Tuning a helical minibinder against bacterial ATPase P

Target, ATPase P (possibly a single domain of it): MICIDIPGREELRIDRLALDFNGTIAADGVLAEGVAERIALLSDLVDVIVLTADTYGSASAACEGLPLRLLTFPSDSAGLSKEEIVRSLGGGVCCVGNGYNDIGMFDLAALRIAVLGEEGTCAALLGHADVLVPGPCEALDLLLRPSRLRATLRA

Starting binder, 65 residues: SIDETIRRLHEGLAPLSRGLFATSRAERAGDITAREAARARRILFDGVIDLTDRLNEAHAERRRQ

Predicted starting complex, target first:
């Protein structure tokens, strides 16, 4: 669990990290450079979950051997499925995403990080996010270096 | 075949996802209690975990062929 004291807010208590795959931590089925290393470090602190439809097994292949759990859902109901998965995970969940279909899960999350993804970022998602970062490594670093998160969110 | 296994596992996710939607809808409507919804959600979500684990194993096996 990661606990972060942020002046002006209640303490953040993060038990789980939910990561959207395509457009967030990966482009064209390939993890962004530096993501695997950070997931390994974070897995000692929180449960790391990757959310994906993974119809062709690209996420399965990219995440092979990493200390994380994939959770899969039907591709034609991604937004509602992600929301229900986060509802089912329980505890304090940090969600990381870039897309319109991430809004539902963001609304349930304890911490909501939008990524300026290589494949684009849904502008409407920003109204549901706590923090916007330029890439997936920067998102993960907010949790590994909580002073960055504190400085960004403090009153 | 391994391809048929993967297809069947993906198909198994649809009723679990629909079940989760229905559970949350019924709870919101007051048709079931929060306790009943939590129990149903636990069962359905355990199914999602199991199917995803089996799917990952099947994808790994196909990569080896």
């Amino acid at each position: 669990m990661i606990c972060i004291d942020i002046p002006g807010r209640e303490e953040l208590r993060i038990d789980r990290l939910a990561l959207d795959f395509n457009g967030t931590i990966a482009a064209d089925g390939v993890l962004a450079e530096g993501v695997a290393e950070r997931i390994a470090l974070l897995s000692d602190l929180v449960d790391v979950i990757v959310l994906t439809a993974d119809t062709y097994g690209s996420a399965s292949a990219a995440c092979e051997g990493l200390p994380l759990r994939l959770l899969t859902f039907p591709s034609d109901s991604a937004g509602l499925s992600k929301e229900e998965i986060v509802r089912s995970l329980g505890g304090g969940v940090c969600c990381v995403g870039n897309g319109y279909n991430d809004i539902g899960m963001f609304d349930l999350a304890a911490l909501r990080i939008a990524v300026l993804g290589e494949e684009g970022t849904c502008a409407a998602l920003l109204g549901h996010a706590d923090v916007l970062v330029p890439g997936p490594c920067e998102a993960l670093d907010l949790l590994l270096r909580p002073s960055r998160l504190r400085a960004t969110l403090r009153a | 075949s391994i391809d048929e296994t993967i297809r069947r596992l993906h198909e198994g996710l649809a009723p679990l996802s629909r079940g989760l939607f229905a559970t949350s809808r019924a709870e919101r409507a007051g048709d079931i209690t929060a306790r009943e919804a939590a129990r149903a959600r636990r069962i359905l979500f355990d199914g999602v975990i199991d199917l995803t684990d089996r799917l990952n194993e099947a994808h790994a096996e196909r990569r080896r062929q």

The site combined a target strand (Arg69 to Phe73), the helices bearing Ser60 and Leu80 to Leu89, and nearby loops. The binder's first helix lay across Pro74 and the target surface around Glu84, while its second followed the strand toward Ser60 and Glu64. Nobody measured binding here: every structure and outcome came from a computer prediction.

1. The first mutant, p.His59Gln, altered a residue in the binder's second helix that rested against target Gly57 and Ser60. Computed binding went down. Glutamine kept only the Ser60 contact, and new hydrogen bonds from binder Asn56 and Arg63 did not compensate. A flexible amide probably covered this spot less well than a flat ring, so the starting design was kept.

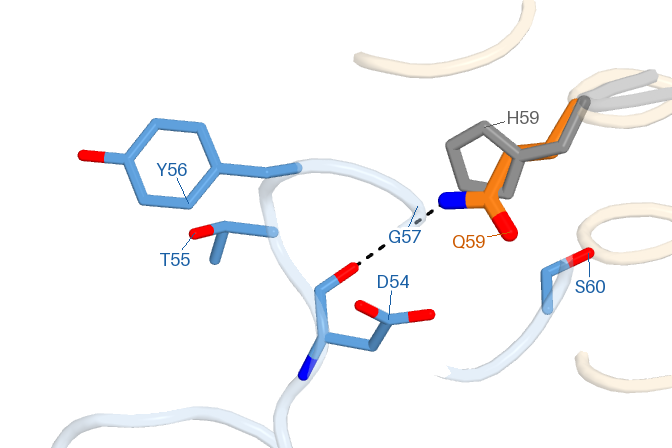
The p.His59Gln replacement near target Asp54 to Gly57 and Ser60, with the old side chain gray, the new one orange and target residues blue. Here and below, any dashes link polar atoms that lie close in one sampled model; the discussion ignores those that don't recur across predictions.

2. Next came p.Asn56Tyr, in the same helix, where the asparagine hydrogen-bonded to target Ser60 and touched Leu70. Predicted binding was much weaker. Tyrosine reached both residues but made no hydrogen bond, suggesting that this position suited a compact polar group better than a bulky ring.

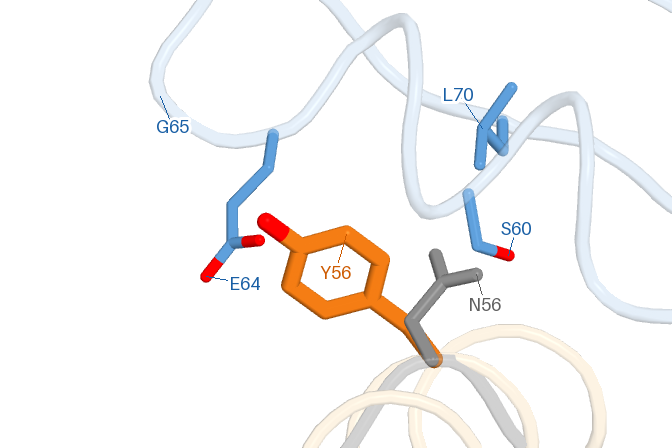
Binder p.Asn56Tyr with target Ser60, Glu64, Gly65 and Leu70.

3. With p.His59Tyr, the histidine lying on target Gly57 and Ser60 became a larger aromatic residue. This was predicted to boost binding, and the mutant became the best design so far. Tyrosine kept both contacts, added target Tyr56, and hydrogen-bonded to the backbone of Asp54, Thr55 and Gly57. It apparently offered what glutamine could not: a ring to cover the loop, tipped with a hydroxyl able to reach its main chain.

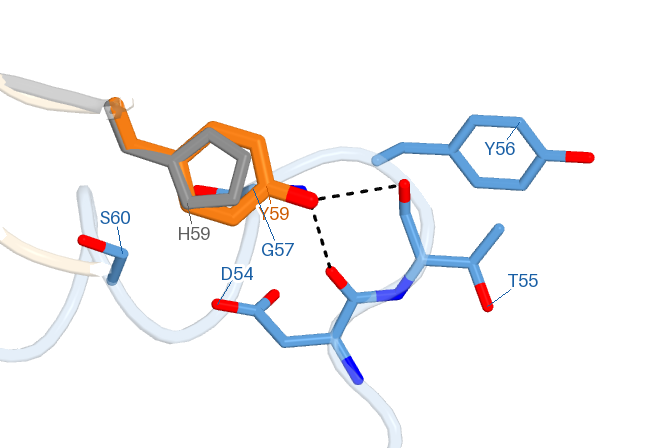
Binder p.His59Tyr beside target Asp54, Thr55, Tyr56, Gly57 and Ser60.

4. On that background, p.Thr52Ser removed a methyl group from a second-helix residue that touched target Leu70, Leu71 and Thr72 and hydrogen-bonded to the Thr72 backbone. Computed binding went up, and Ser52 was carried forward. Serine retained the hydrogen bond but packed only against Leu71. Elsewhere, binder Ile49 met target Arg69 and binder Arg63 bonded to Ser60, though Tyr59 lost its bond to Gly57. The smaller residue may have let the helix settle more comfortably along the strand.

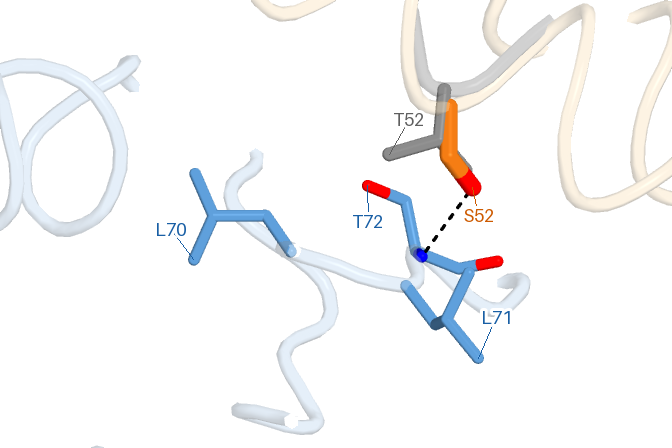
Binder p.Thr52Ser against target Leu70, Leu71 and Thr72.

5. In the first helix, p.Leu20Val shortened a side chain that leaned on target Glu84. The mutant was far inferior by the score to the best design so far. Valine still touched Glu84 and, along with several binder neighbours, picked up target Phe73. However, binder His10 and Ser17 lost their hydrogen bonds to target Asp54 and Ser81. Valine branches close to the backbone and suits helices less well than leucine, so it may have shifted the helix unfavorably.

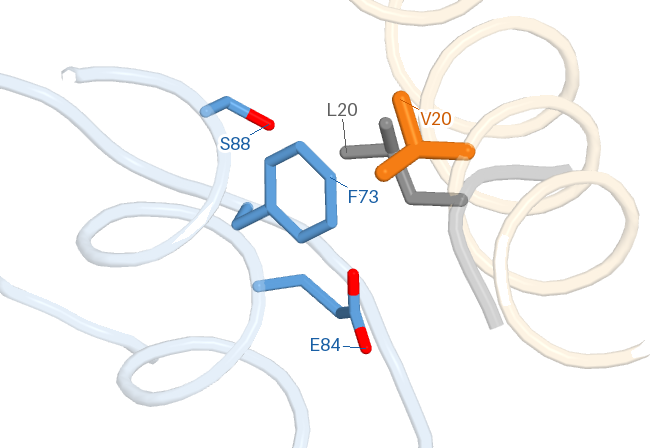
Binder p.Leu20Val with target Phe73, Glu84 and Ser88.

6. Near the end of the second helix, p.Arg63Asn replaced an arginine that formed a salt bridge with target Glu64, hydrogen-bonded to Ser60 and touched Ala61. Predicted binding was weaker. Asparagine merely grazed Ala61, presumably lacking both the length and the charge to engage Glu64.

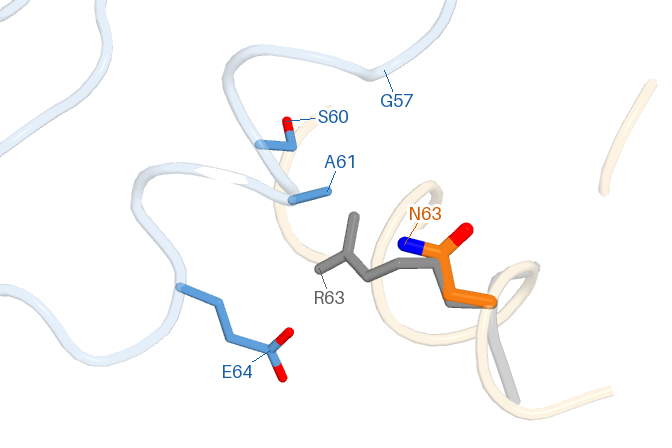
Binder p.Arg63Asn near target Ser60, Ala61 and Glu64.

7. The replacement p.Phe45Trp enlarged a second-helix ring nestled among target Leu71, Ile85, Ser88 and Leu89. It was predicted to diminish binding sharply. Tryptophan touched the same residues, and only the contact between binder Ile49 and target Arg69 disappeared. That hardly explained so large a drop, although this mostly hydrophobic patch may have been too tight for the bigger ring.

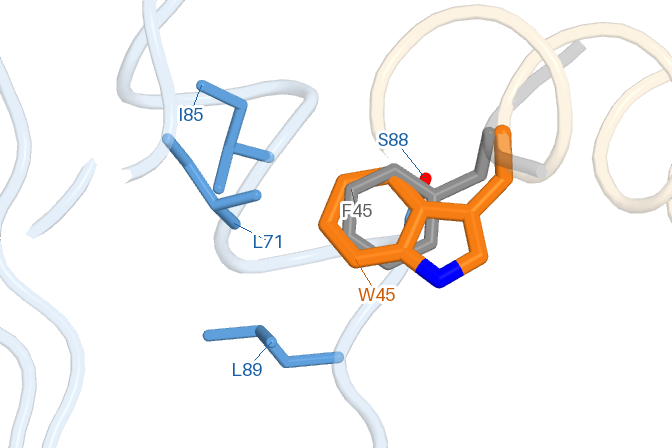
Binder p.Phe45Trp among target Leu71, Ile85, Ser88 and Leu89.

8. The mutant p.Arg63Glu reversed the charge of the arginine that paired with target Glu64 and contacted Ser60 and Ala61. Computed binding went down. Glutamate found no lasting partner on the target. Since neutral asparagine had also done worse, losing the arginine's interactions was a likelier common cause than repulsion.

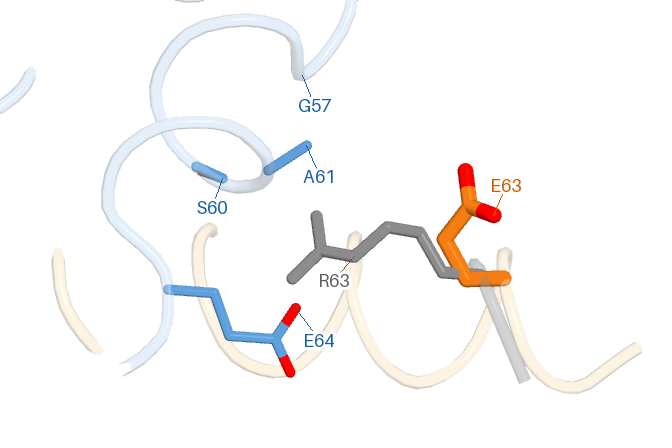
Binder p.Arg63Glu near target Ser60, Ala61 and Glu64.

9. Back in the first helix, p.Ser24Glu put an acid in place of a serine hydrogen-bonded to target Glu84 and Arg87. Predicted binding was far weaker. Glutamate made a salt bridge with Arg87 but also sat close to the negative Glu84, and binder His10 and Tyr59 lost their bonds to the target's Asp54 backbone. Repulsion and extra bulk probably outweighed the new ion pair, whereas a small hydroxyl could serve both charges.

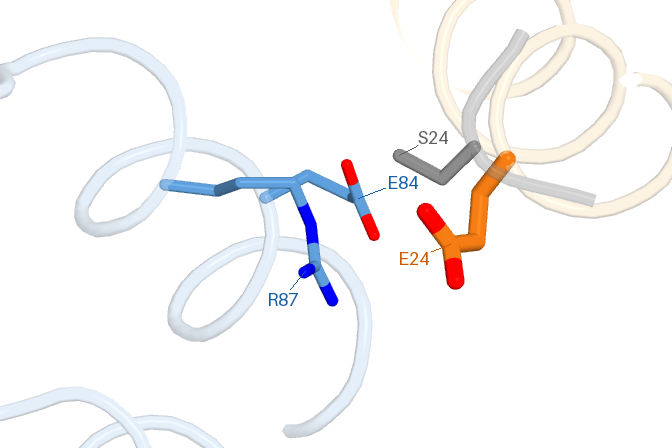
Binder p.Ser24Glu with target Glu84 and Arg87.

10. In p.Arg62Met, the second helix gave up an arginine that hydrogen-bonded to the backbone of target Tyr56. Computed binding stayed about level, and Arg62 remained. Methionine made no persistent target contact, while binder Tyr59 regained its bond to Gly57. Either the arginine's bond mattered little or the two changes offset each other.

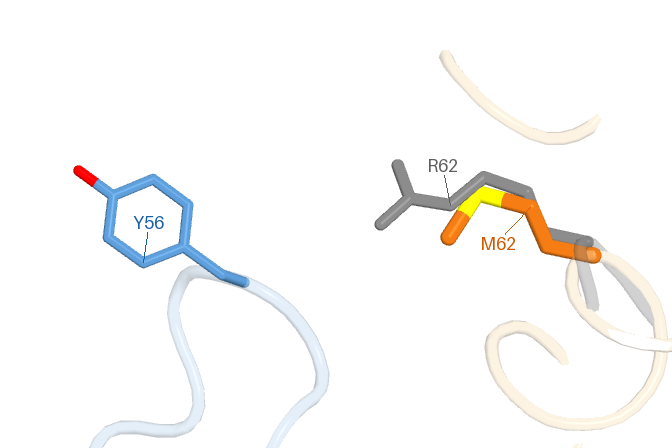
Binder p.Arg62Met beside target Tyr56.

11. The replacement p.Phe21Leu removed a first-helix ring that touched target Ser77, Leu80, Ser81 and Glu84. The mutant was comparable by the score and was not adopted. Leucine held on to Leu80 and Glu84 but left the serines, which suggested that a smaller hydrophobic group supplied the useful packing.

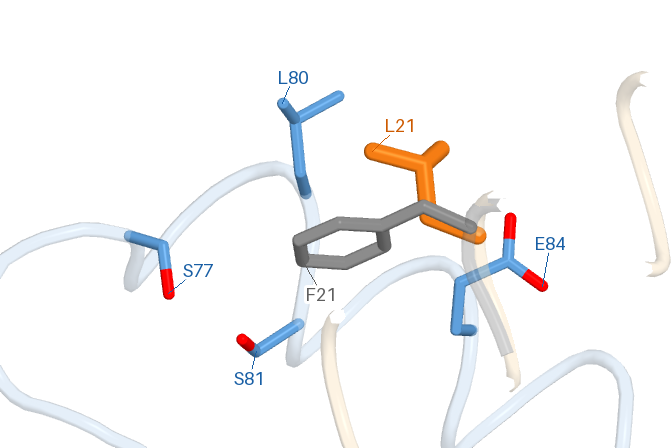
Binder p.Phe21Leu against target Ser77, Leu80, Ser81 and Glu84.

12. One helical turn earlier, p.Ser17Tyr enlarged a residue that touched target Pro74 and hydrogen-bonded to Ser81. Predicted binding was stronger, making this the best design so far, with Tyr17 joining Ser52 and Tyr59. The tyrosine packed against Thr72, Phe73, Pro74, Ser81 and Ile85 and hydrogen-bonded to the Thr72 backbone. It seemed to fill space between the target's strand and helix, more than repaying the lost Ser81 bond and binder Leu13's lost contact with Pro74.

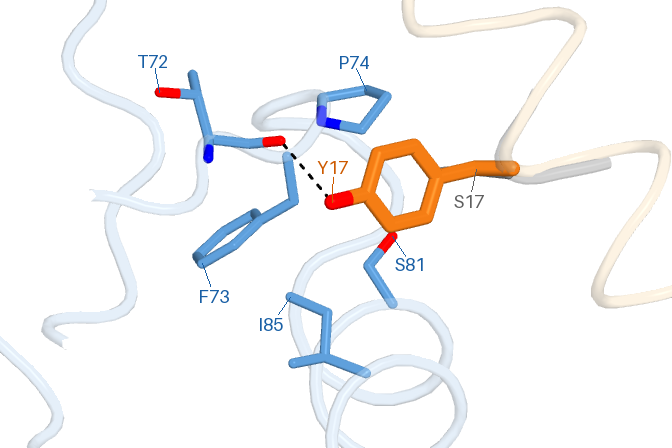
Binder p.Ser17Tyr with target Thr72, Phe73, Pro74, Ser81 and Ile85.

13. The mutant p.Ala14Glu lengthened a first-helix residue that only brushed target Pro74. Computed binding hardly moved, so alanine stayed. Glutamate did rest against Pro74, but its charge found no partner, and the added contact was probably too peripheral to matter.

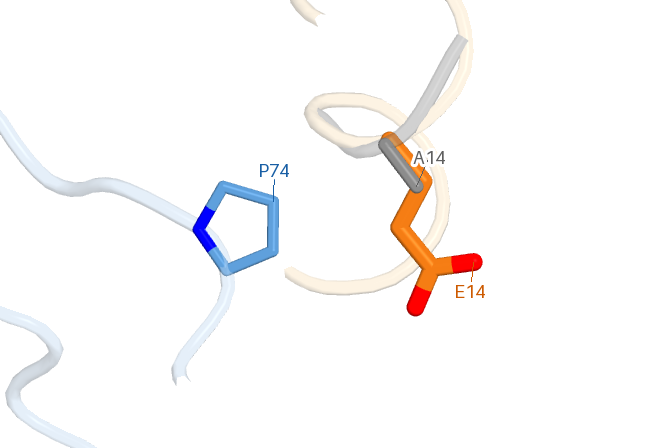
Binder p.Ala14Glu next to target Pro74.

14. With p.Asp53Tyr, the second helix exchanged an aspartate that formed a salt bridge with target Arg69. Predicted binding was essentially unchanged, and Asp53 was retained. Tyrosine had no stable contact with the target, and binder Ile49 also parted from Arg69. The bridge evidently contributed little, perhaps because water competed for both charges.

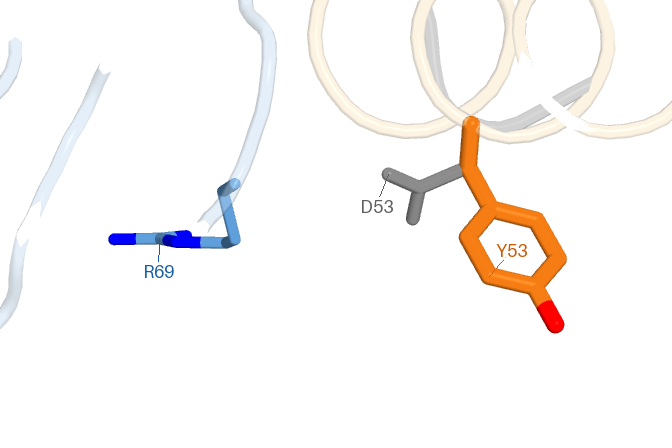
Binder p.Asp53Tyr near target Arg69.

15. The replacement p.Arg62Trp changed an arginine that by now scarcely reached target Tyr56. The mutant was neither superior nor inferior by the score and was set aside. Like methionine, tryptophan never settled on the target, consistent with a position at the fringe of the interface.

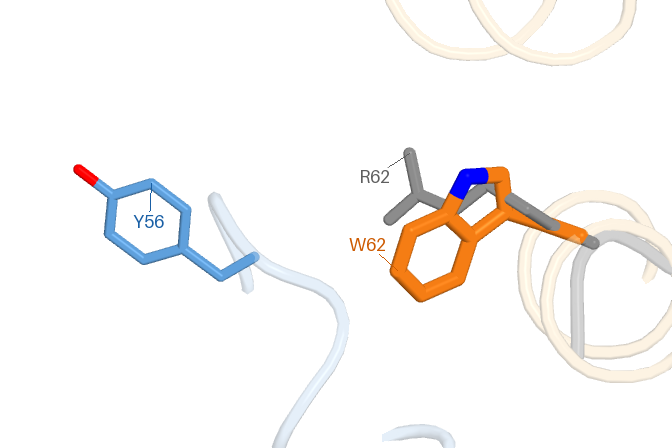
Binder p.Arg62Trp beside target Tyr56.

16. In p.Leu13Gln, a first-helix leucine resting on target Thr72 became polar. Computed binding held roughly steady, and leucine was kept. Glutamine hydrogen-bonded to Thr72 and the Phe73 backbone and touched Pro74. Binder Ser52 gained a bond to Thr72, while binder His10 lost its bond to Asp54. The gains may simply have balanced that loss and the cost of stripping water from an amide.

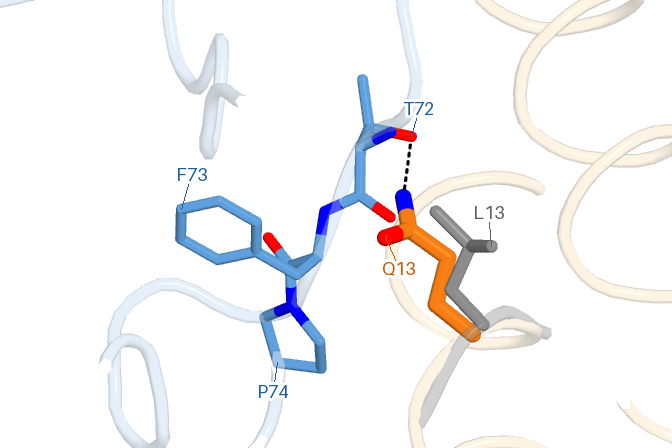
Binder p.Leu13Gln with target Thr72, Phe73 and Pro74.

The best design overall was p.Ser17Tyr/p.Thr52Ser/p.His59Tyr. Its predicted binding was far stronger than that of the starting design, and its interface was modelled with confidence.

Final binder: SIDETIRRLHEGLAPLYRGLFATSRAERAGDITAREAARARRILFDGVIDLSDRLNEAYAERRRQ

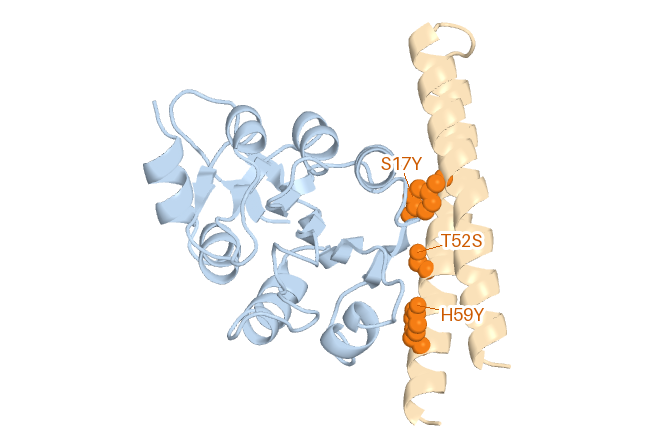
The final complex, with the target pale blue, the binder pale orange and the side chains that differ from the start as orange spheres.

For this target, the predictions favored tyrosines that both packed and hydrogen-bonded to the target's backbone: binder position 17 between the strand and the Ser81 helix, and position 59 on the Asp54 to Gly57 loop. They preferred small polar residues at binder positions 24 (serine, facing Glu84 and Arg87), 52 (serine, against the strand) and 56 (asparagine, bonded to Ser60). Leu20 and Phe45 supplied packing that appeared sensitive to shape, and Arg63 provided a long, positive partner for target Glu64.

Binder positions 13, 14, 21, 53 and 62 tolerated the replacements tried, without predicted gain. The predictions argued against valine at 20, an acid at 24, larger rings at 45 or 56, glutamine at 59, and giving up the arginine at 63.